Mutational analysis of a minibinder against Haliangium ochraceum inorganic diphosphatase

The binder covered a surface of the inorganic diphosphatase formed by two strands, an alanine-rich helix face and nearby loops. All structures and binding outcomes described here were computed, not measured.

Target sequence: MNLLHDLQHRDKHGHVRVVVEVPRGSSVKLKYDEHTRTFVWSRTLTLGVVYPYDFGFLPQTLAGDGDALDALVFAEASSYPGVVVPGRPLGALRVEQQRPGQAVRRNDRILVAPLYAHRQDALEDIDRVAERVRDEIQAFFAASLALTGKTVRFCGWADAAEAEKIVDEAHARYSQRRQRRQANRRRPRN

Starting 65-residue binder: GERRLLTREELRRYARAYLRRKGIDPDRARIAVVATIDKKGRDRVFLLYQFPSGRRRTATIPIDR

The two are predicted to dock like this:
């Protein structure tokens, strides 16, 4: 099982799937390595910050930085690397990043409400997420990205409808790149 | 024409000036900075800073030209 390529980004009911890489409360970044199919220690976080929520990716997506689209699981509980969480996008933190001498690239984070969380508030959009929670997420990424050697810009919060579009566009980019790679490996038909 | 983001060093200059205005020695705080926009779409610096005690604070501060 390749967690990036063998799972659809949405289930048959239209809910997104988040593959958890790193649990809430972790002081280390873990990353799925699609080639070894393992979760690998990437780096230790700075400024004493910890992941405020489970963090991972949506399978079969391609973000602007060439990796899968990132997601946070908006729940009080934590899970484990490799857990697959079905949910609905609440919104997205729009992020731009740039390495020296390179073009600006998008690297958004989807905020996902897990389908089976015991929370009973009808959180269906980012507007209902407290400003303090949004600030906590931004502070976390500011700290976690500070020493990576790239510059970052937060471009505001997308609402739920826009987050759904970001997901679908990321899946479309993934599908197009996969189709192009398959076509390039085959002889052209005349 | 090519877009360029403000560098970490450019953003740190704004953050350090802000800390000095608050009476905080910028060399005694650990700082993380990111460019951001406010609710009106204006460019700002998002600043996370940590005191020697371990206490953390955030601020969203203006970018002056």
């Amino acid at each position: 099982m390749n967690l990036l390529h063998d799972l659809q980004h949405r289930d048959k009911h239209g809910h997104v799937r988040v593959v958890v890489e790193v649990p809430r409360g972790s002081s280390v970044k873990l990353k799925y390595d699609e080639h070894t199919r393992t979760f690998v220690w990437s780096r230790t976080l700075t400024l004493g910050v910890v992941y405020p929520y489970d963090f991972g990716f949506l399978p079969q997506t391609l973000a602007g930085d060439g990796d899968a689209l990132d997601a946070l699981v908006f729940a009080e509980a934590s899970s484990y690397p490799g857990v697959v969480v079905p949910g609905r996008p609440l919104g997205a933190l729009r992020v731009e990043q740039q390495r020296p001498g390179q073009a600006v690239r998008r690297n958004d984070r989807i905020l996902v409400a897990p389908l089976y969380a015991h929370r009973q508030d009808a959180l269906e959009d980012i507007d209902r997420v407290a400003e303090r929670v949004r600030d906590e997420i931004q502070a976390f990424f500011a700290a976690s990205l500070a020493l990576t050697g790239k510059t970052v810009r937060f471009c505001g919060w997308a609402d739920a409808a826009e987050a759904e579009k970001i997901v679908d566009e990321a899946h479309a980019r993934y599908s197009q790149r996969r189709q192009r790679r398959q076509a390039n490996r085959r002889r052209p038909r005349n | 024409g090519e877009r360029r983001l403000l560098t970490r060093e450019e953003l740190r200059r704004y953050a350090r000036a802000y800390l000095r205005r608050k009476g905080i020695d910028p060399d005694r705080a650990r700082i993380a900075v990111v460019a951001t926009i406010d609710k009106k779409g204006r460019d700002r610096v998002f600043l996370l800073y940590q005191f020697p005690s371990g206490r953390r604070r955030t601020a969203t501060i203006p970018i002056d030209r």

The binder's first strand paired with the target's V152–F154 strand, its N-terminal loop lay across target E96–Q98, and its second strand faced the helix. Each mutant was compared with the baseline, the best design up to that point. All mutations were in the binder, and the contact partners named are target residues.

1. R3Q/R30W/L48F/R56Y replaced three arginines and a leucine. R3 had formed a salt bridge with E96, R30 and R56 had hydrogen-bonded to the T46–L47 loop, and L48 had rested on A139 and A143. Predicted binding was much weaker. Q3 made no stable contact, W30 lay against T46 and A143, F48 kept only A139, and Y56 grazed E136. Binder L5 also lost its backbone hydrogen bond to Q98. The aromatic rings apparently could not compensate for the lost polar anchors.

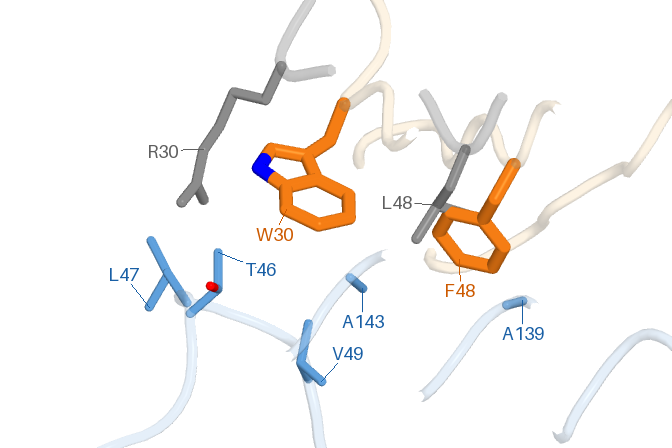
R30W and L48F near target T46, L47, A139 and A143, with old side chains gray, new ones orange and target residues blue. Throughout, dashed lines are the polar contacts of just the one model drawn; the text goes by what most predictions agree on, which may be fewer bonds.

2. In R30V/A32I/A35W/R56M, both arginines bonded to the T46–L47 loop were replaced, along with A32, which skimmed the helix, and A35, which paired with V152 and F154. The result was a predicted loss. V30 and M56 found no steady partners, while I32 met A143. W35 covered T151 and R153 but kept only the F154 backbone pairing. Lost loop bonds and disturbed strand pairing may both have contributed.

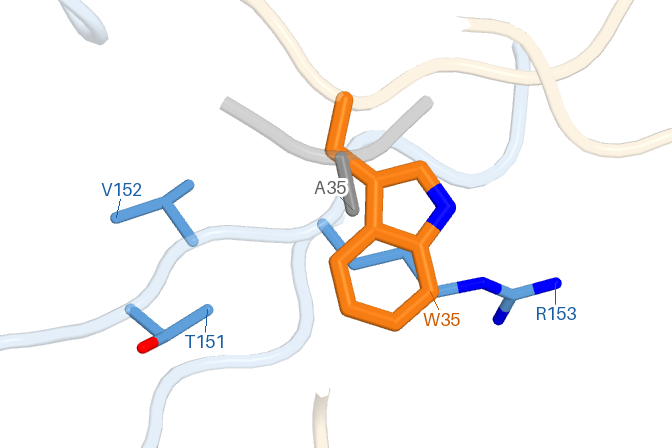
A35W beside target T151, V152 and R153.

3. R8Q/A32P/Q50E/T58I altered Q50, which had hydrogen-bonded to the L47 backbone, and three peripheral residues: R8 near T151, and A32 and T58 near the helix. Predicted binding improved, and this mutant became the baseline. The new side chains made little contact, but the pose shifted. Binder T36 took over the pairing with V152 and F154, L6 bonded through its backbone to T151, and V33 reached A143. The new strand alignment may explain the gain, which could not be assigned to one mutation.

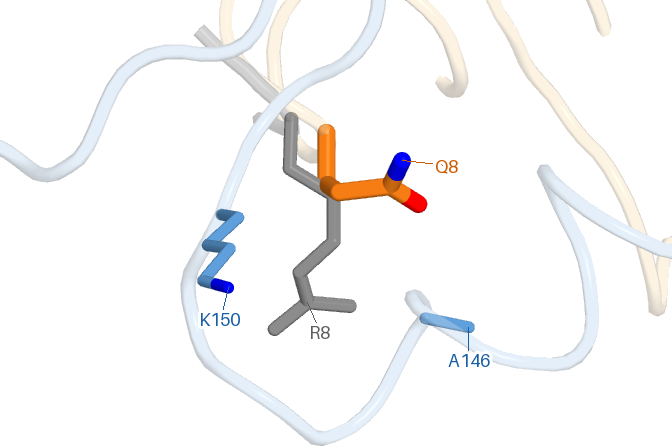
R8Q near target A146 and K150.

4. E2Y/R4T/K39R/D43W changed D43, the second-strand salt-bridge partner of R153, and three residues with little or no target contact. Predicted affinity fell sharply. No reliable pose emerged. Tryptophan cannot pair with arginine's charge as aspartate does, making D43W a plausible but unproven cause.

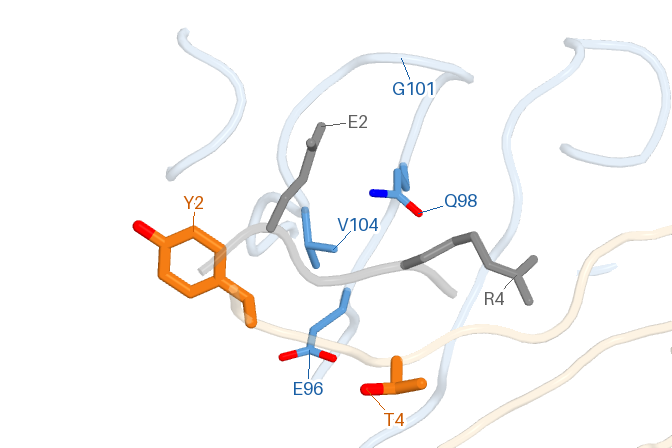
E2Y and R4T, laid onto the baseline pose, near target E96, Q98 and V104.

5. R3K/L5I/L11Y/F46L involved R3, paired with E96, and L11, which brushed T151. It also replaced L5, nestled among E96–Q98, V104, T151 and R153, and F46, which lay on the helix and F154. The mutant was expected to be a far weaker binder, and its placement was uncertain. Although three substitutions were conservative, these sites may depend on side-chain shape as well as charge or hydrophobicity.

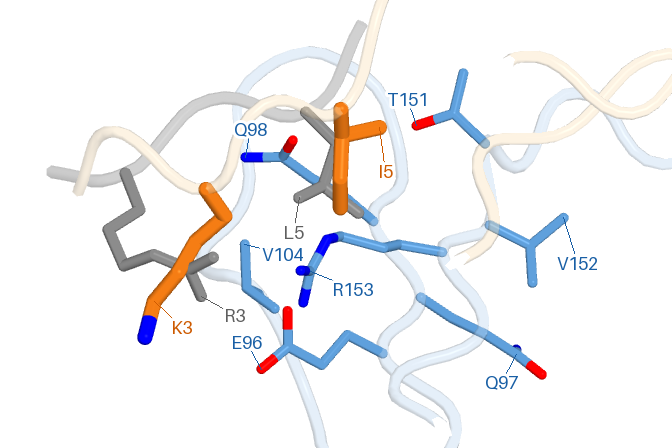
L5I and R3K with target E96–Q98, V104 and T151–R153.

6. L5M/A35S/T36V/F46P changed the same leucine and phenylalanine, plus A35, which touched F154, and T36, the strand-pairing residue. A large predicted loss followed, with no dependable pose. Proline lacks a backbone NH and fits poorly in strands, so F46P may have disrupted the binder's sheet while also removing an aromatic contact.

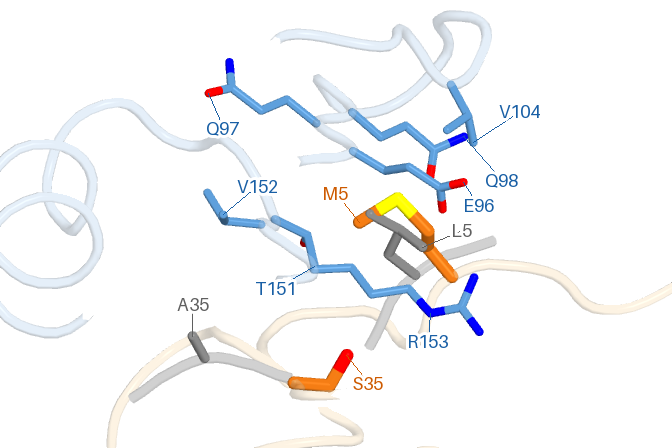
L5M and A35S with target E96–Q98, V104 and T151–R153.

7. L6D/I58M replaced L6, whose backbone bonded to T151, and I58, a third-strand residue lightly touching D135. Predicted binding was essentially unchanged, and the baseline was retained. D6 kept the hydrogen bond, and M58 skimmed D135 and A139. A contact made through the backbone probably allowed this large change in side-chain chemistry.

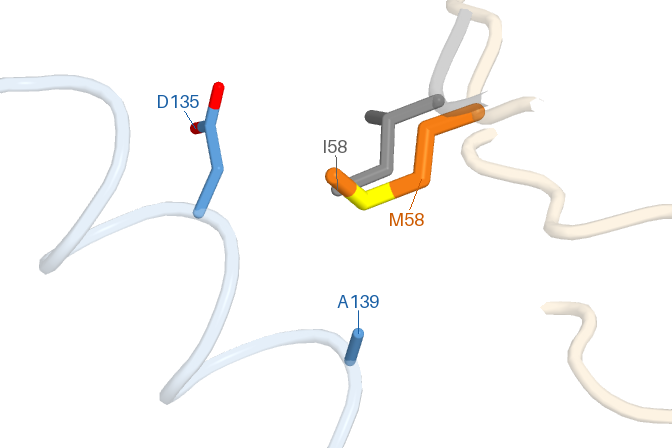
I58M near target D135 and A139.

8. L5W/V33M/I37F/K39R enlarged four residues: L5 in its cluster around Q98, V33 on A143, I37 on F154, and K39 at the fringe near E131. Predicted binding was greatly reduced. The binder could not be placed with confidence, so crowding at the three packed positions remained only a possible explanation.

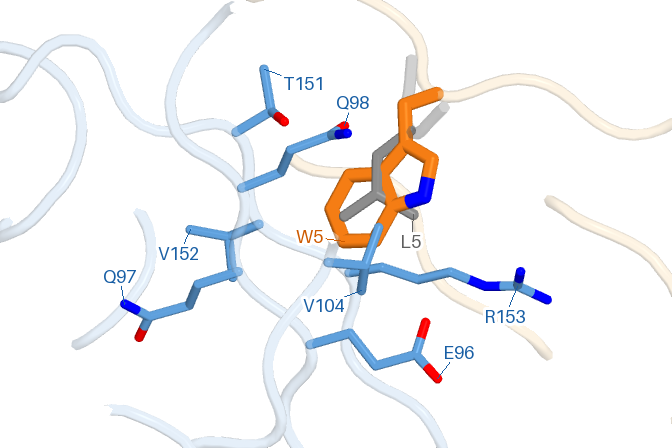
L5W among target E96–Q98, V104 and T151–R153.

9. L5M/L6A was confined to the N-terminal loop, where L5 bridged the two target strands and L6 bonded to T151. Predicted affinity fell. M5 kept much of the packing but lost E96 and Q97, and binder positions 3, 5 and 6 all lost their backbone hydrogen bonds. Since position 6 had tolerated aspartate, the more flexible methionine was the likelier cause, though it was not tested alone.

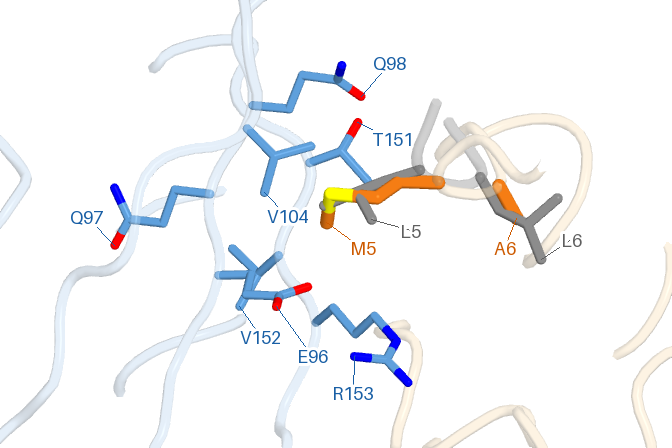
L5M and L6A beside target E96–Q98, V104 and T151–R153.

10. R4I/V34A changed two residues with only glancing contacts, R4 with Q98 and V34 with A142. Predicted binding was much weaker. I4 still brushed Q98, A34 had no stable partner, and binder L5 slipped off E96 and Q97. These small differences did not explain the size of the loss.

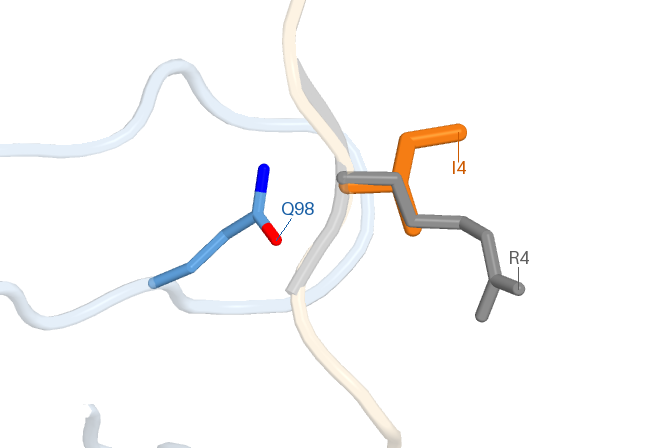
R4I next to target Q98.

11. E2Q/R4K/L5S/I37Y combined mild changes at the largely unengaged E2 and R4 with replacement of L5, packed between Q98 and T151, and I37, packed on F154. The predicted loss was large, and no pose was well supported. Serine is probably too small and polar to fill leucine's place, although the other mutations may have contributed.

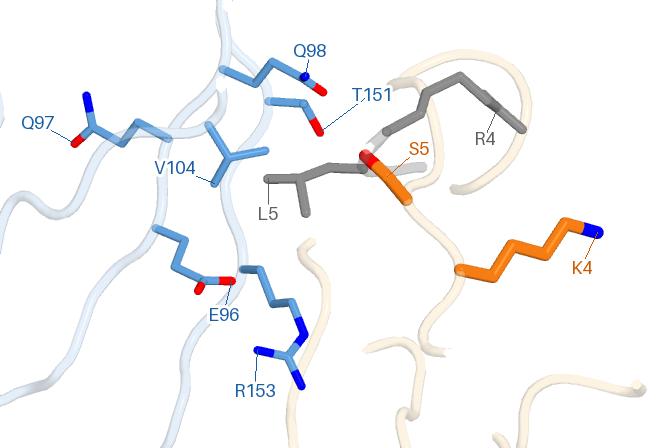
L5S and R4K, laid onto the baseline pose, near target E96–Q98, V104, T151 and R153.

12. V33A/T36M altered the first strand, where V33 rested on A143 and T36 paired with V152 and F154 while leaning on R153. Predicted affinity rose substantially, making this mutant the new baseline. A33 touched both A142 and A143, and M36 kept its contacts while extending onto T151. Binder Q8, R30 and R56 gained hydrogen bonds to the backbones of K150, L47 and G48, respectively. Alanine may have let the strand settle against the flat helix face while methionine covered more surface, but their effects were not separated.

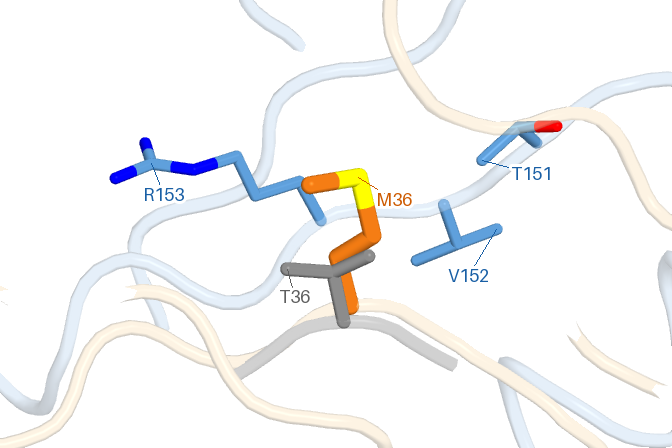
T36M against target T151, V152 and R153.

13. P32V/V34E replaced two residues that only skimmed the helix, P32 at A143 and A146 and V34 at A142. The mutant was expected to bind far more weakly. V32 packed on L47 and the helix alanines, and E34 on A142, V152 and F154, but binder L6, Q8 and R30 lost their hydrogen bonds. Placing a carboxylate among nonpolar residues probably cost more than the added packing returned.

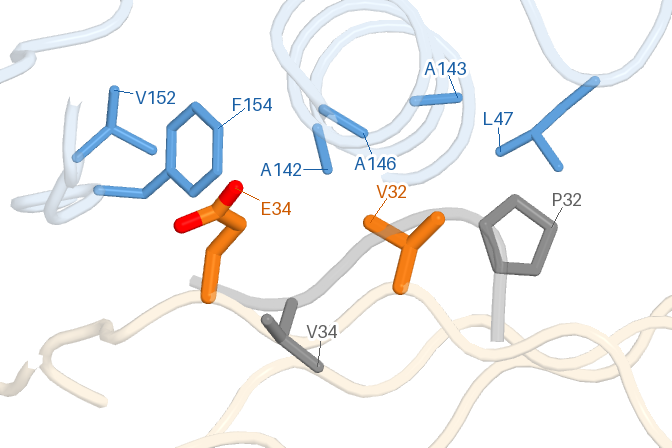
P32V and V34E, with the old binder laid onto the new pose, near target L47, A142, A143, A146, V152 and F154.

14. L5E/L6V/L11M/R12K changed the packed L5, the T151-bonded L6, and two helix residues that grazed T151 and A146. Predicted binding dropped steeply. E5 only brushed Q98 and P100, V6 lost its hydrogen bond, M11 remained marginal, and K12 had no steady partner. Binder R3 also lost its bond to Q98. A charged residue at position 5 likely could not hold the loop in place.

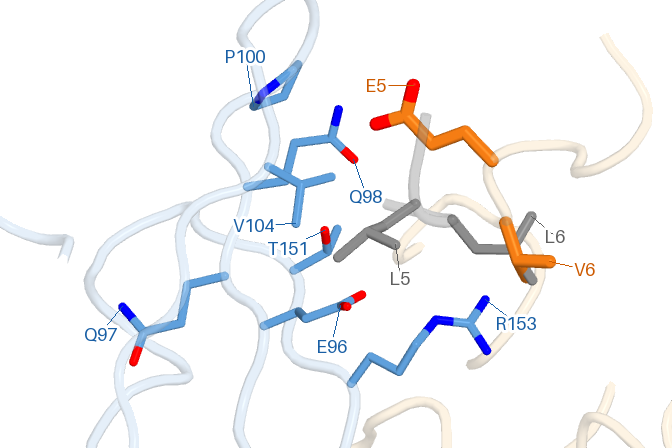
L5E and L6V near target E96–Q98, P100, V104, T151 and R153.

15. T7L/R12M/F46L/I58K replaced the peripheral T7 and R12, together with F46, which covered Q138, A139 and F154, and I58, which now packed on D135 and A139. Predicted binding was greatly reduced. L7 and M12 made little or no contact, and L46 barely reached Q138. K58 formed a salt bridge with D135, but this apparently did not offset the lost hydrophobic packing.

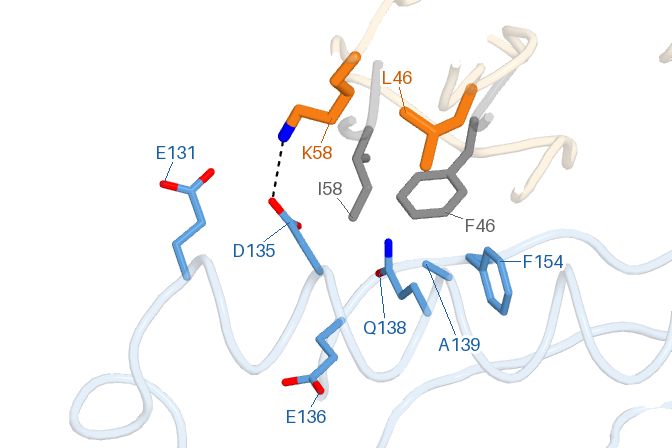
F46L and I58K near target D135, Q138, A139 and F154.

Mutant 12 was the best design overall, carrying R8Q/A32P/Q50E/T58I plus V33A/T36M. Its interface was confidently modelled, and its predicted binding was far stronger than that of the starting design.

Final sequence: GERRLLTQEELRRYARAYLRRKGIDPDRARIPAVAMIDKKGRDRVFLLYEFPSGRRRIATIPIDR

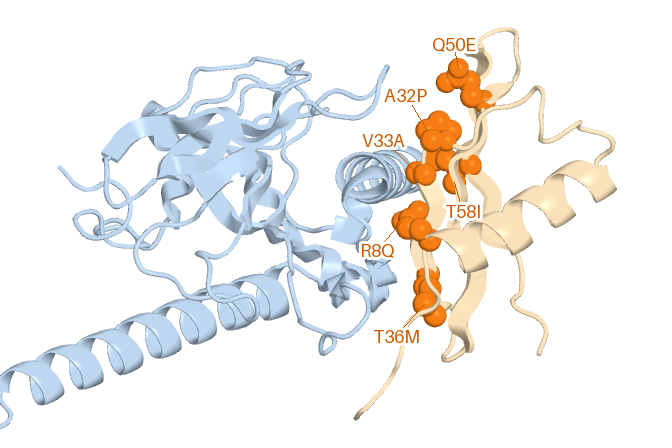
The final complex, with the target pale blue, the binder pale orange and side chains that differ from the start as orange spheres.

The predictions favored a binder that paired its backbone with target V152 and F154 and anchored a loop at Q98 and T151. Leucine suited binder position 5, and every mutant replacing it lost predicted affinity, although each carried other mutations. Against the target helix, the favored design had alanine at 33 and hydrophobic F46, L48 and I58, while M36 lay over target T151 and R153. Its polar anchors were R3 with target E96, D38 and D43 with target R153, and Q8, R30 and R56 with target backbone. The predictions disfavored mutants that put charge at binder positions 5 or 34, removed the aromatic ring at 46, or traded the loop-binding arginines for hydrophobic residues.